The target is a response regulator transcription factor from a Pseudomonadota bacterium: MNDAIASAMKKLILVVEDNVSESWALARLLRQAGFHSFECRTLKEGRAALRTKPDVIVLDTQLSDGNGFEFCRELKFNQVTAEIPVILVWDARDSEADPSQFISSGAHSFFSKPLGRPELLEAIDDILRS

The starting binder is an 83-residue minibinder: SKRRKEIKKEIKVLKEEAKGLKKTLKKLRKKIKRLMKKLKKSKSKKKRAKLEDALIKVIVEFMKTGMELGNAEDGIEELEEEL

Backbone model:
Amino acid sequence: MNDAIASAMKKLILVVEDNVSESWALARLLRQAGFHSFECRTLKEGRAALRTKPDVIVLDTQLSDGNGFEFCRELKFNQVTAEIPVILVWDARDSEADPSQFISSGAHSFFSKPLGRPELLEAIDDILRS
Amino acid sequence: SKRRKEIKKEIKVLKEEAKGLKKTLKKLRKKIKRLMKKLKKSKSKKKRAKLEDALIKVIVEFMKTGMELGNAEDGIEELEEEL
Repeated sequence: MNDAIASAMKKLILVVEDNVSESWALARLLRQAGFHSFECRTLKEGRAALRTKPDVIVLDTQLSDGNGFEFCRELKFNQVTAEIPVILVWDARDSEADPSQFISSGAHSFFSKPLGRPELLEAIDDILRS
Repeated sequence: SKRRKEIKKEIKVLKEEAKGLKKTLKKLRKKIKRLMKKLKKSKSKKKRAKLEDALIKVIVEFMKTGMELGNAEDGIEELEEEL
């Protein structure tokens, strides 16, 4: 009973990140914490994965097929997806990151890489209040 | 052995720095969230512009602090490899 109910009620975290090591590190932490994790490597894959109705999206600001800030804005403009909290992640060494894009994105919060850090897991947990 | 003690002492200093930077990042995230909330509620163009200016400054500090944390964490990893 408890295990079956807990599994059916597990929250789903969509991770959109093209770096396999980063994505795996976060996915491991999420699964150990009792979350479901679905990993995408492109914005195209992330957009298709929205049909899984994720509870939180972790989204890289830079992906091979586009701009994660723009994708976040797109999510917030669509009434179906607007309520999904988005955590934007960026490379701290990227001095080109524009603060105004963080503001206009509508993201819930922001983290620098690496993704496999306890502070990011804590933030996801705080959002979901598991 | 003295070399190893020096390395361990340096690691301890960097870990304390990283801990402080993580606390600062947490405070900055909360401040960004509060300012974003005020921005969404504000209808005045003048007040919105002022809030956006404040947000930009806090986000710049947040990004700088994130870079400093990354630098400290890289330093810890490098020193731990020497052990």

Two binder helices lie across a hydrophobic target patch made of Trp90, Pro99, Phe102, Ile103 and Phe110. At its rim, the target's Arg93, Arg117, Glu119 and Glu122 form salt bridges with the binder.

Structures and binding changes alike are computed, not measured, and each mutant is judged by how a prediction model scores its interface. The parent is the best design so far, and every edit is to the binder.

## Position 69

What does L69M do in helix 2? It is predicted to diminish binding. Methionine only grazes the target's Arg117, as leucine does, so it adds nothing. The binder's Arg29 also loses its hydrogen bond to the backbone of target Phe110.

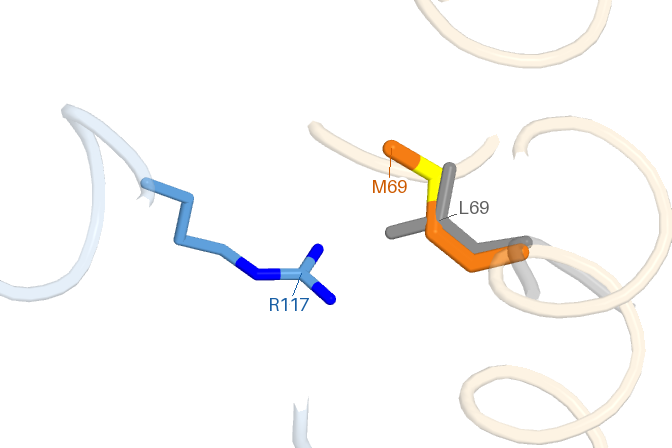
L69M beside Arg117, with the old side chain gray, the new one orange and target residues blue. In every panel, a dashed line is a polar contact in that particular model; the text goes by what most predictions agree on, which may be fewer bonds.

## Position 73

How does the charge reversal E73K in helix 2 fare? The predicted loss is large, and the model cannot place the binder reliably. Glu73 forms a salt bridge with the target's Arg117, which lysine would probably repel.

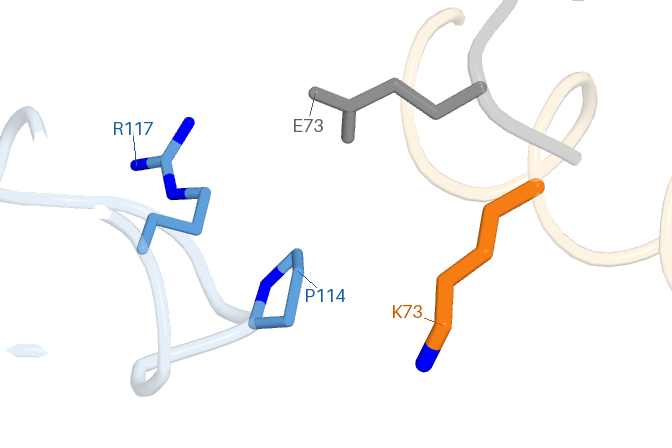
E73K with the target's Pro114 and Arg117.

## Position 67

What follows from M67I, also in helix 2? It is computed to be unfavorable. Isoleucine rests against the target's Ala92, which methionine only brushes. However, the binder's Lys22 loses its salt bridge to target Glu119 and Arg29 its backbone hydrogen bond, perhaps outweighing the closer fit.

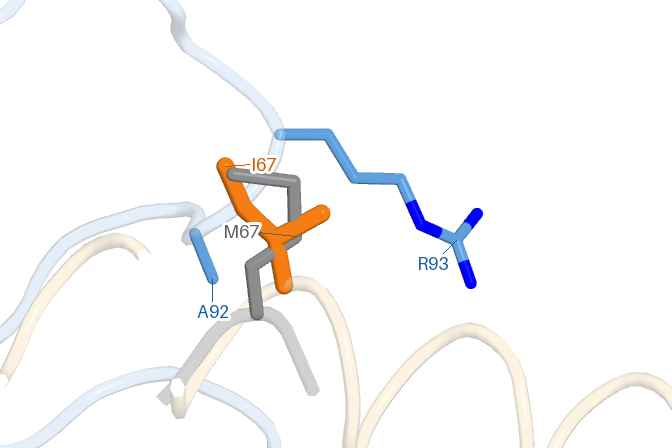
M67I with the target's Ala92 and Arg93.

## Positions 62 and 66

What happens with F62V and G66R in helix 2? The mutant is far inferior by the score and has no dependable pose. Phe62 covers the target's Trp90 and Phe110, while Gly66 lies near Ala92 and Ser112. Valine may leave a hollow, or arginine may find too little room.

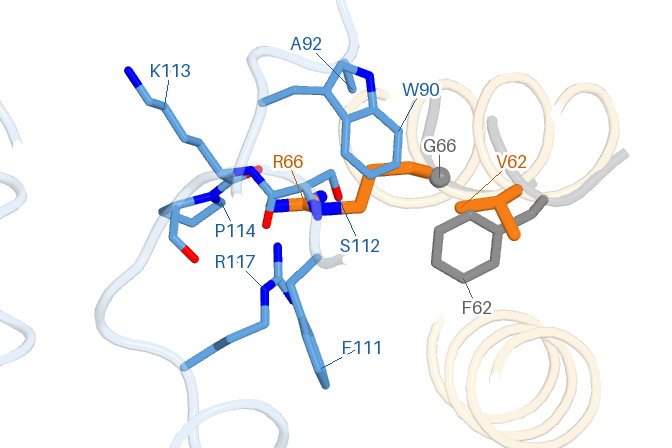
G66R and F62V laid onto the parent's pose, near the target's Trp90, Ala92 and Ser112.

## Positions 29 and 73

How does R29N in helix 1 combine with E73Y? The result is a predicted loss. Asparagine keeps the hydrogen bond to the target's Phe110 backbone but gives up arginine's packing on Phe111. Tyrosine leans on target Arg117 without glutamate's complementary charge. Either could be responsible.

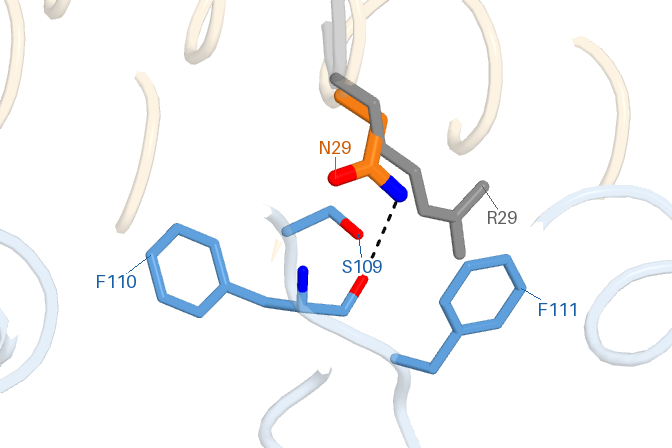
R29N with the target's Ser109, Phe110 and Phe111.

## Positions 55 and 59

What do L55M and I59T do in helix 2? They are predicted to diminish binding sharply, leaving the pose uncertain. Leu55 touches the target's Ile103, and Ile59 nestles among Pro99, Phe102 and Ile103. A smaller, polar threonine seems ill suited to that greasy spot, though methionine may share the blame.

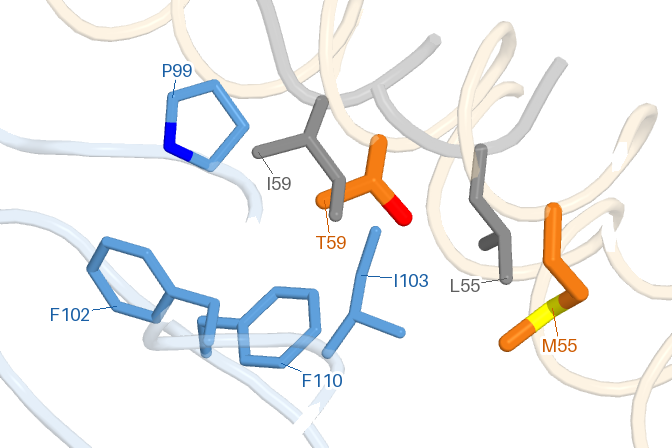
I59T and L55M with the target's Pro99, Phe102 and Ile103.

## Positions 22 and 63

What about K22N in helix 1 with M63Y in helix 2? The pair is computed to be strongly unfavorable, with no trustworthy pose. Asparagine cannot keep lysine's salt bridge to the target's Glu119. Tyrosine may also crowd the pocket that Met63 fills among target Trp90, Ala97, Pro99 and Phe102.

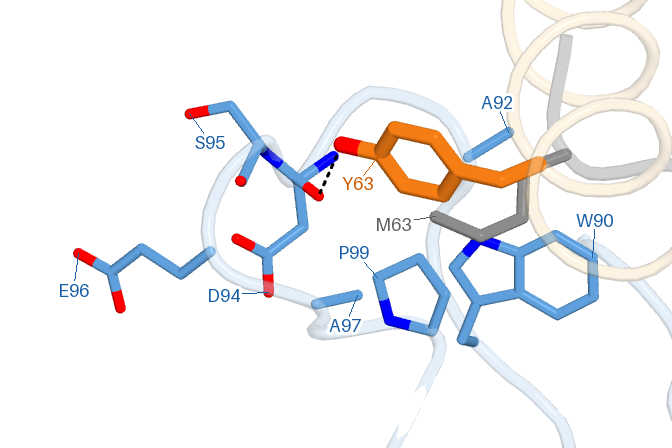
M63Y with the target's Trp90, Ala97 and Pro99.

## Positions 33 and 55

How does K33D in helix 1 fare alongside L55M? A large loss is predicted, and no reliable placement emerges. Lys33 only skims the target's His108, so its contacts explain little. Replacing Leu55 may disturb packing on target Ile103, but L55M is never tested alone.

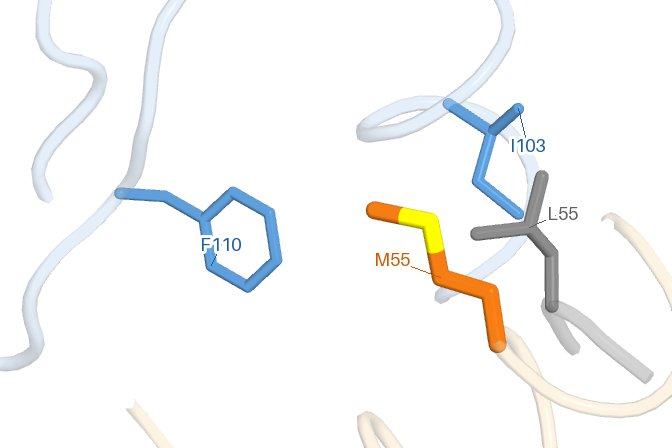
L55M with the target's Ile103 and Phe110.

## Position 26

What comes of the conservative edit K26R in helix 1? It is inferior by the score. Lysine pairs with the target's Glu122, whereas arginine loses that bridge and merely brushes Glu119. Side-chain geometry apparently matters here as well as charge.

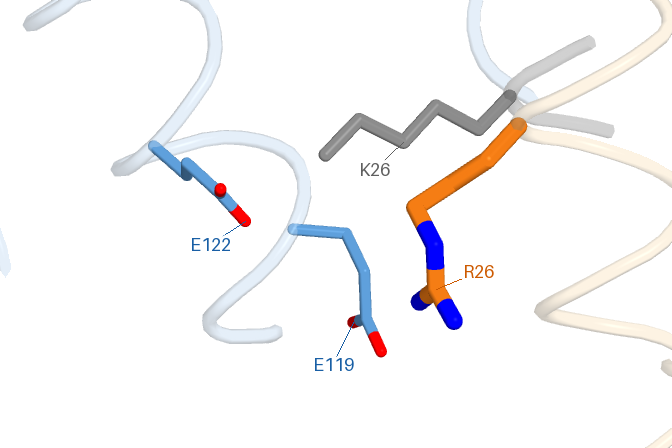
K26R with the target's Glu119 and Glu122.

## Positions 33 and 62

What is the effect of K33R with F62L? Together they are predicted to boost binding, and this mutant becomes the parent. Arginine packs against the target's His108 and hydrogen-bonds to it, where lysine hardly reaches. Leucine preserves the hydrophobic contacts with target Trp90 and Phe110, and the binder's Met36 now meets Phe110 too.

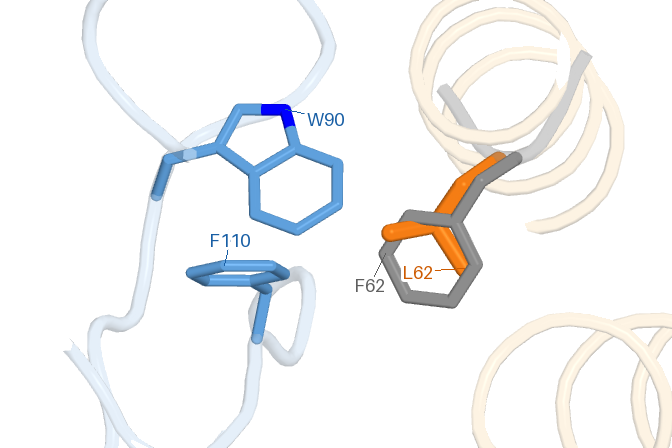
F62L with the target's Trp90 and Phe110.

## Positions 33 and 73

Where do R33A and E73D lead? They bring a predicted loss. Alanine is too short to hold the target's His108, while aspartate retains the salt bridge to Arg117. The missing arginine is therefore the likelier cause.

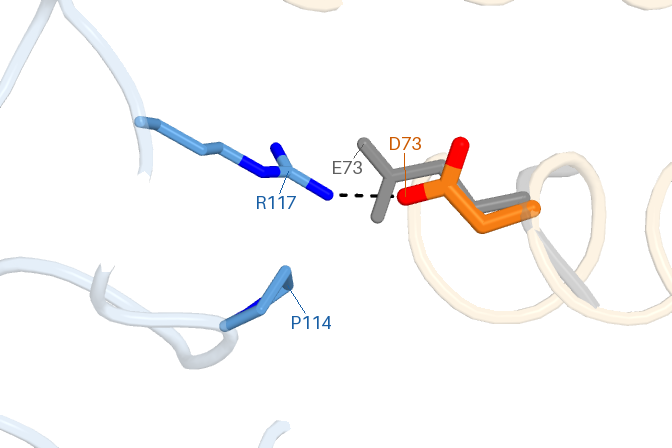
E73D with the target's Pro114 and Arg117.

## Positions 22 and 63 again

What happens with K22E and M63N? Predicted binding is about the same, and the parent stays. Glutamate removes a positive charge near the target's Arg117 but finds no steady partner. Asparagine trades methionine's packing for a hydrogen bond to target Trp90. The pose shifts, and new polar contacts with the target's Ser112 and Glu119 may offset those lost at His108 and Ile103.

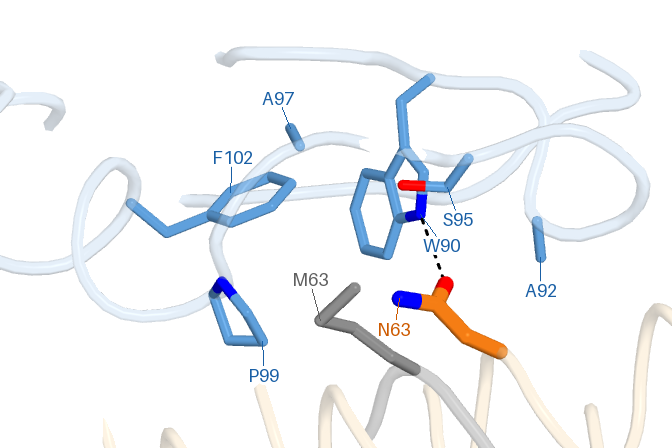
M63N with the target's Trp90, Pro99 and Phe102.

## Positions 39 and 62

How do L39I in helix 1 and L62V fare? They are computed to be highly unfavorable. Isoleucine loses a faint touch on the target's Ile103, and the binder's Arg33 loses its hydrogen bond to His108. Valine still reaches target Trp90 and Phe110, so the contacts do not fully explain the size of the drop.

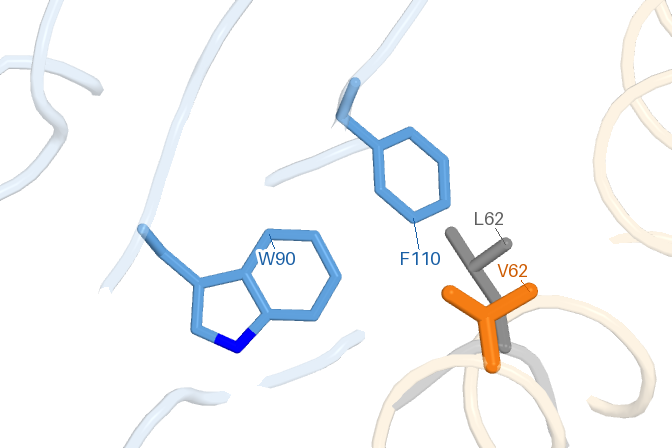
L62V with the target's Trp90 and Phe110.

## Position 22

What does K22R do by itself? It gives a predicted gain and is carried into the new parent. Lys22 now sits near the target's like-charged Arg117 without bridging to Glu119. Arginine packs against Glu119 and forms that bridge, probably helped by its longer reach.

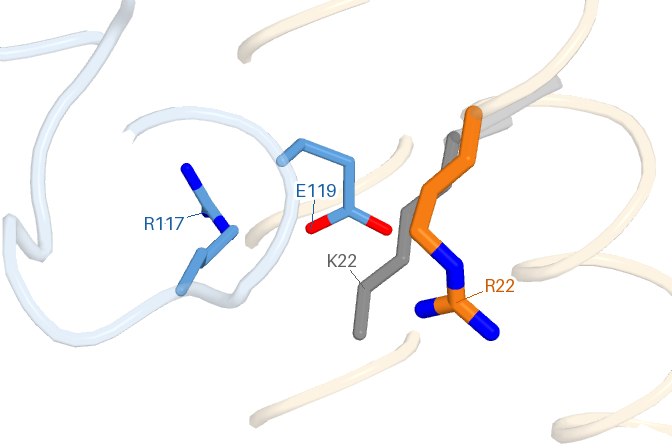
K22R with the target's Arg117 and Glu119.

## Position 63

What does M63Y do alone? It is far inferior by the score. Tyrosine keeps methionine's contacts with the target's Trp90, Ala97 and Phe102, adding Pro99 and a hydrogen bond to the Ala97 backbone, while the binder's Val60 leaves Pro99. These contacts do not explain the result, but the rigid ring may strain the fit.

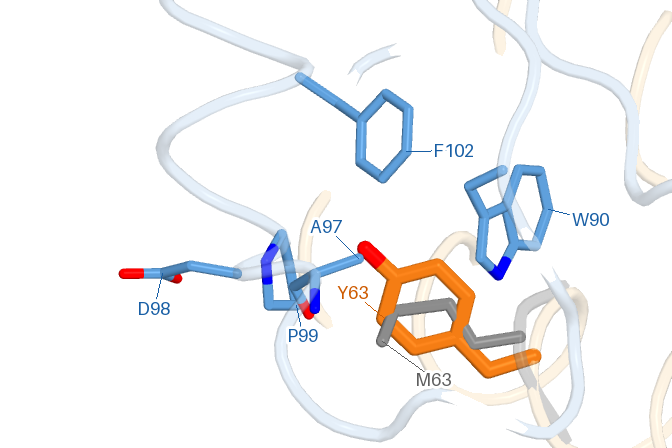
M63Y with the target's Trp90, Ala97, Pro99 and Phe102.

## Positions 60 and 63

What follows from V60I and M63I in helix 2? Computed binding is essentially unchanged, so neither is kept. Ile60 rests on the target's Pro99 as valine does. Ile63 holds target Ala97 and Phe102 but misses Trp90, perhaps balanced by the binder's Met36 regaining Phe110.

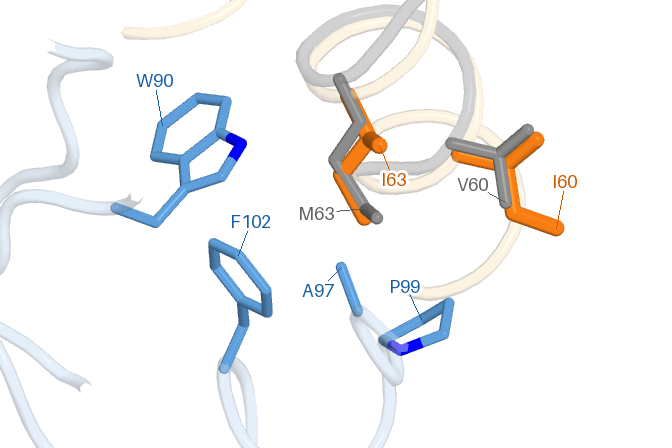
M63I and V60I with the target's Trp90, Ala97, Pro99 and Phe102.

## Positions 69 and 70

What is the effect of L69H and G70Y in helix 2? The pair is predicted to boost binding, and both join the parent. Histidine packs on the target's Pro114, where leucine meets Arg117. Tyrosine spreads over target Ala92, Arg93 and Pro114, a loop surface that glycine leaves almost bare. This wider packing seems to outweigh losing the binder's Glu73 salt bridge and Arg29 hydrogen bond.

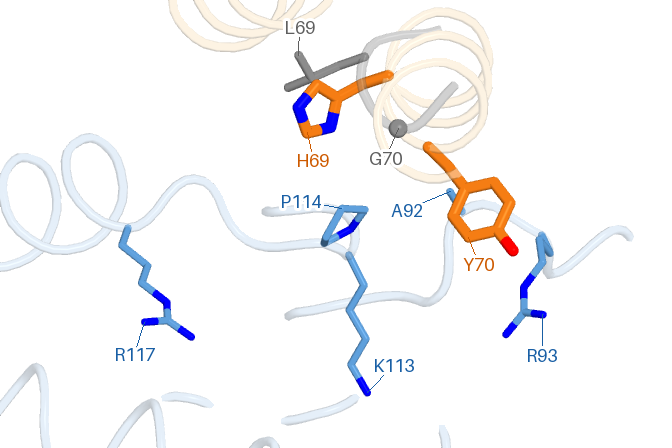
G70Y and L69H with the target's Ala92, Arg93, Pro114 and Arg117.

## Positions 29 and 33

What do R29L and R33K do in helix 1? The predicted loss is large, and the parent stands. Leucine keeps arginine's contact with the target's Phe111 and adds Phe110, but lysine surrenders the hydrogen bond and packing at His108. Helix 2 also loses its hold on target Phe102 and some loop contacts. Neither edit can be singled out.

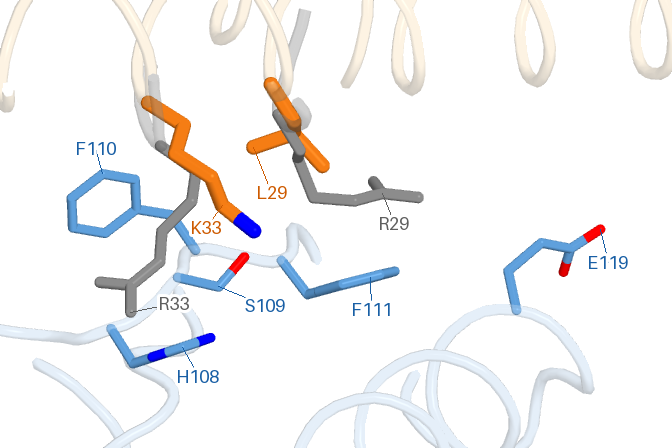
R29L and R33K with the target's His108, Phe110 and Phe111.

## What this target wants

The best design carries K22R, K33R, F62L, L69H and G70Y. It is far superior to the start by the score, with a confidently predicted interface.

Its sequence is: SKRRKEIKKEIKVLKEEAKGLRKTLKKLRKKIRRLMKKLKKSKSKKKRAKLEDALIKVIVELMKTGMEHYNAEDGIEELEEEL

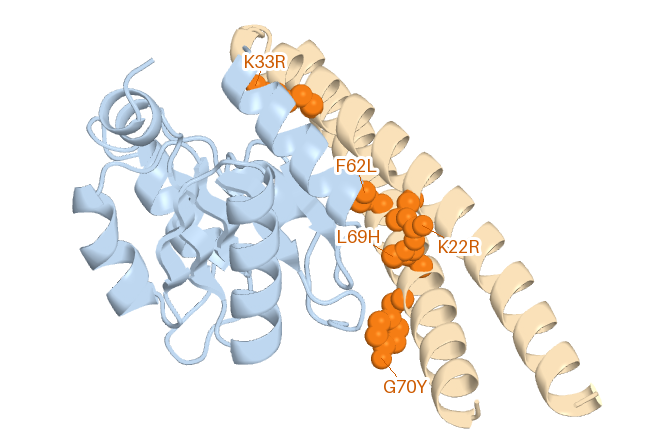
The final complex, with the target pale blue, the binder pale orange and the changed side chains as orange spheres.

The predictions favor a hydrophobic center, with the binder's Ile32, Met36, Leu55, Ile59, Leu62 and Met63 covering the target's Trp90, Pro99, Phe102, Ile103 and Phe110. Along helix 1 they favor long, basic side chains: Arg22 for target Glu119, Lys26 for Glu122, Arg29 for Phe111 and Arg33 for His108. On helix 2, they favor the rings of His69 and Tyr70, tested only together, against the target's loops at Ala92, Arg93 and Pro114.

The clearest edits to avoid are tyrosine at 63, arginine at 26, and lysine at 73 when it faces the target's Arg117. Methionine at 69 and isoleucine at 67 are also computed to be unfavorable. Valine at 62, threonine at 59, methionine at 55 and replacements for Arg33 are suspect, though their predicted losses all come in pairs of edits.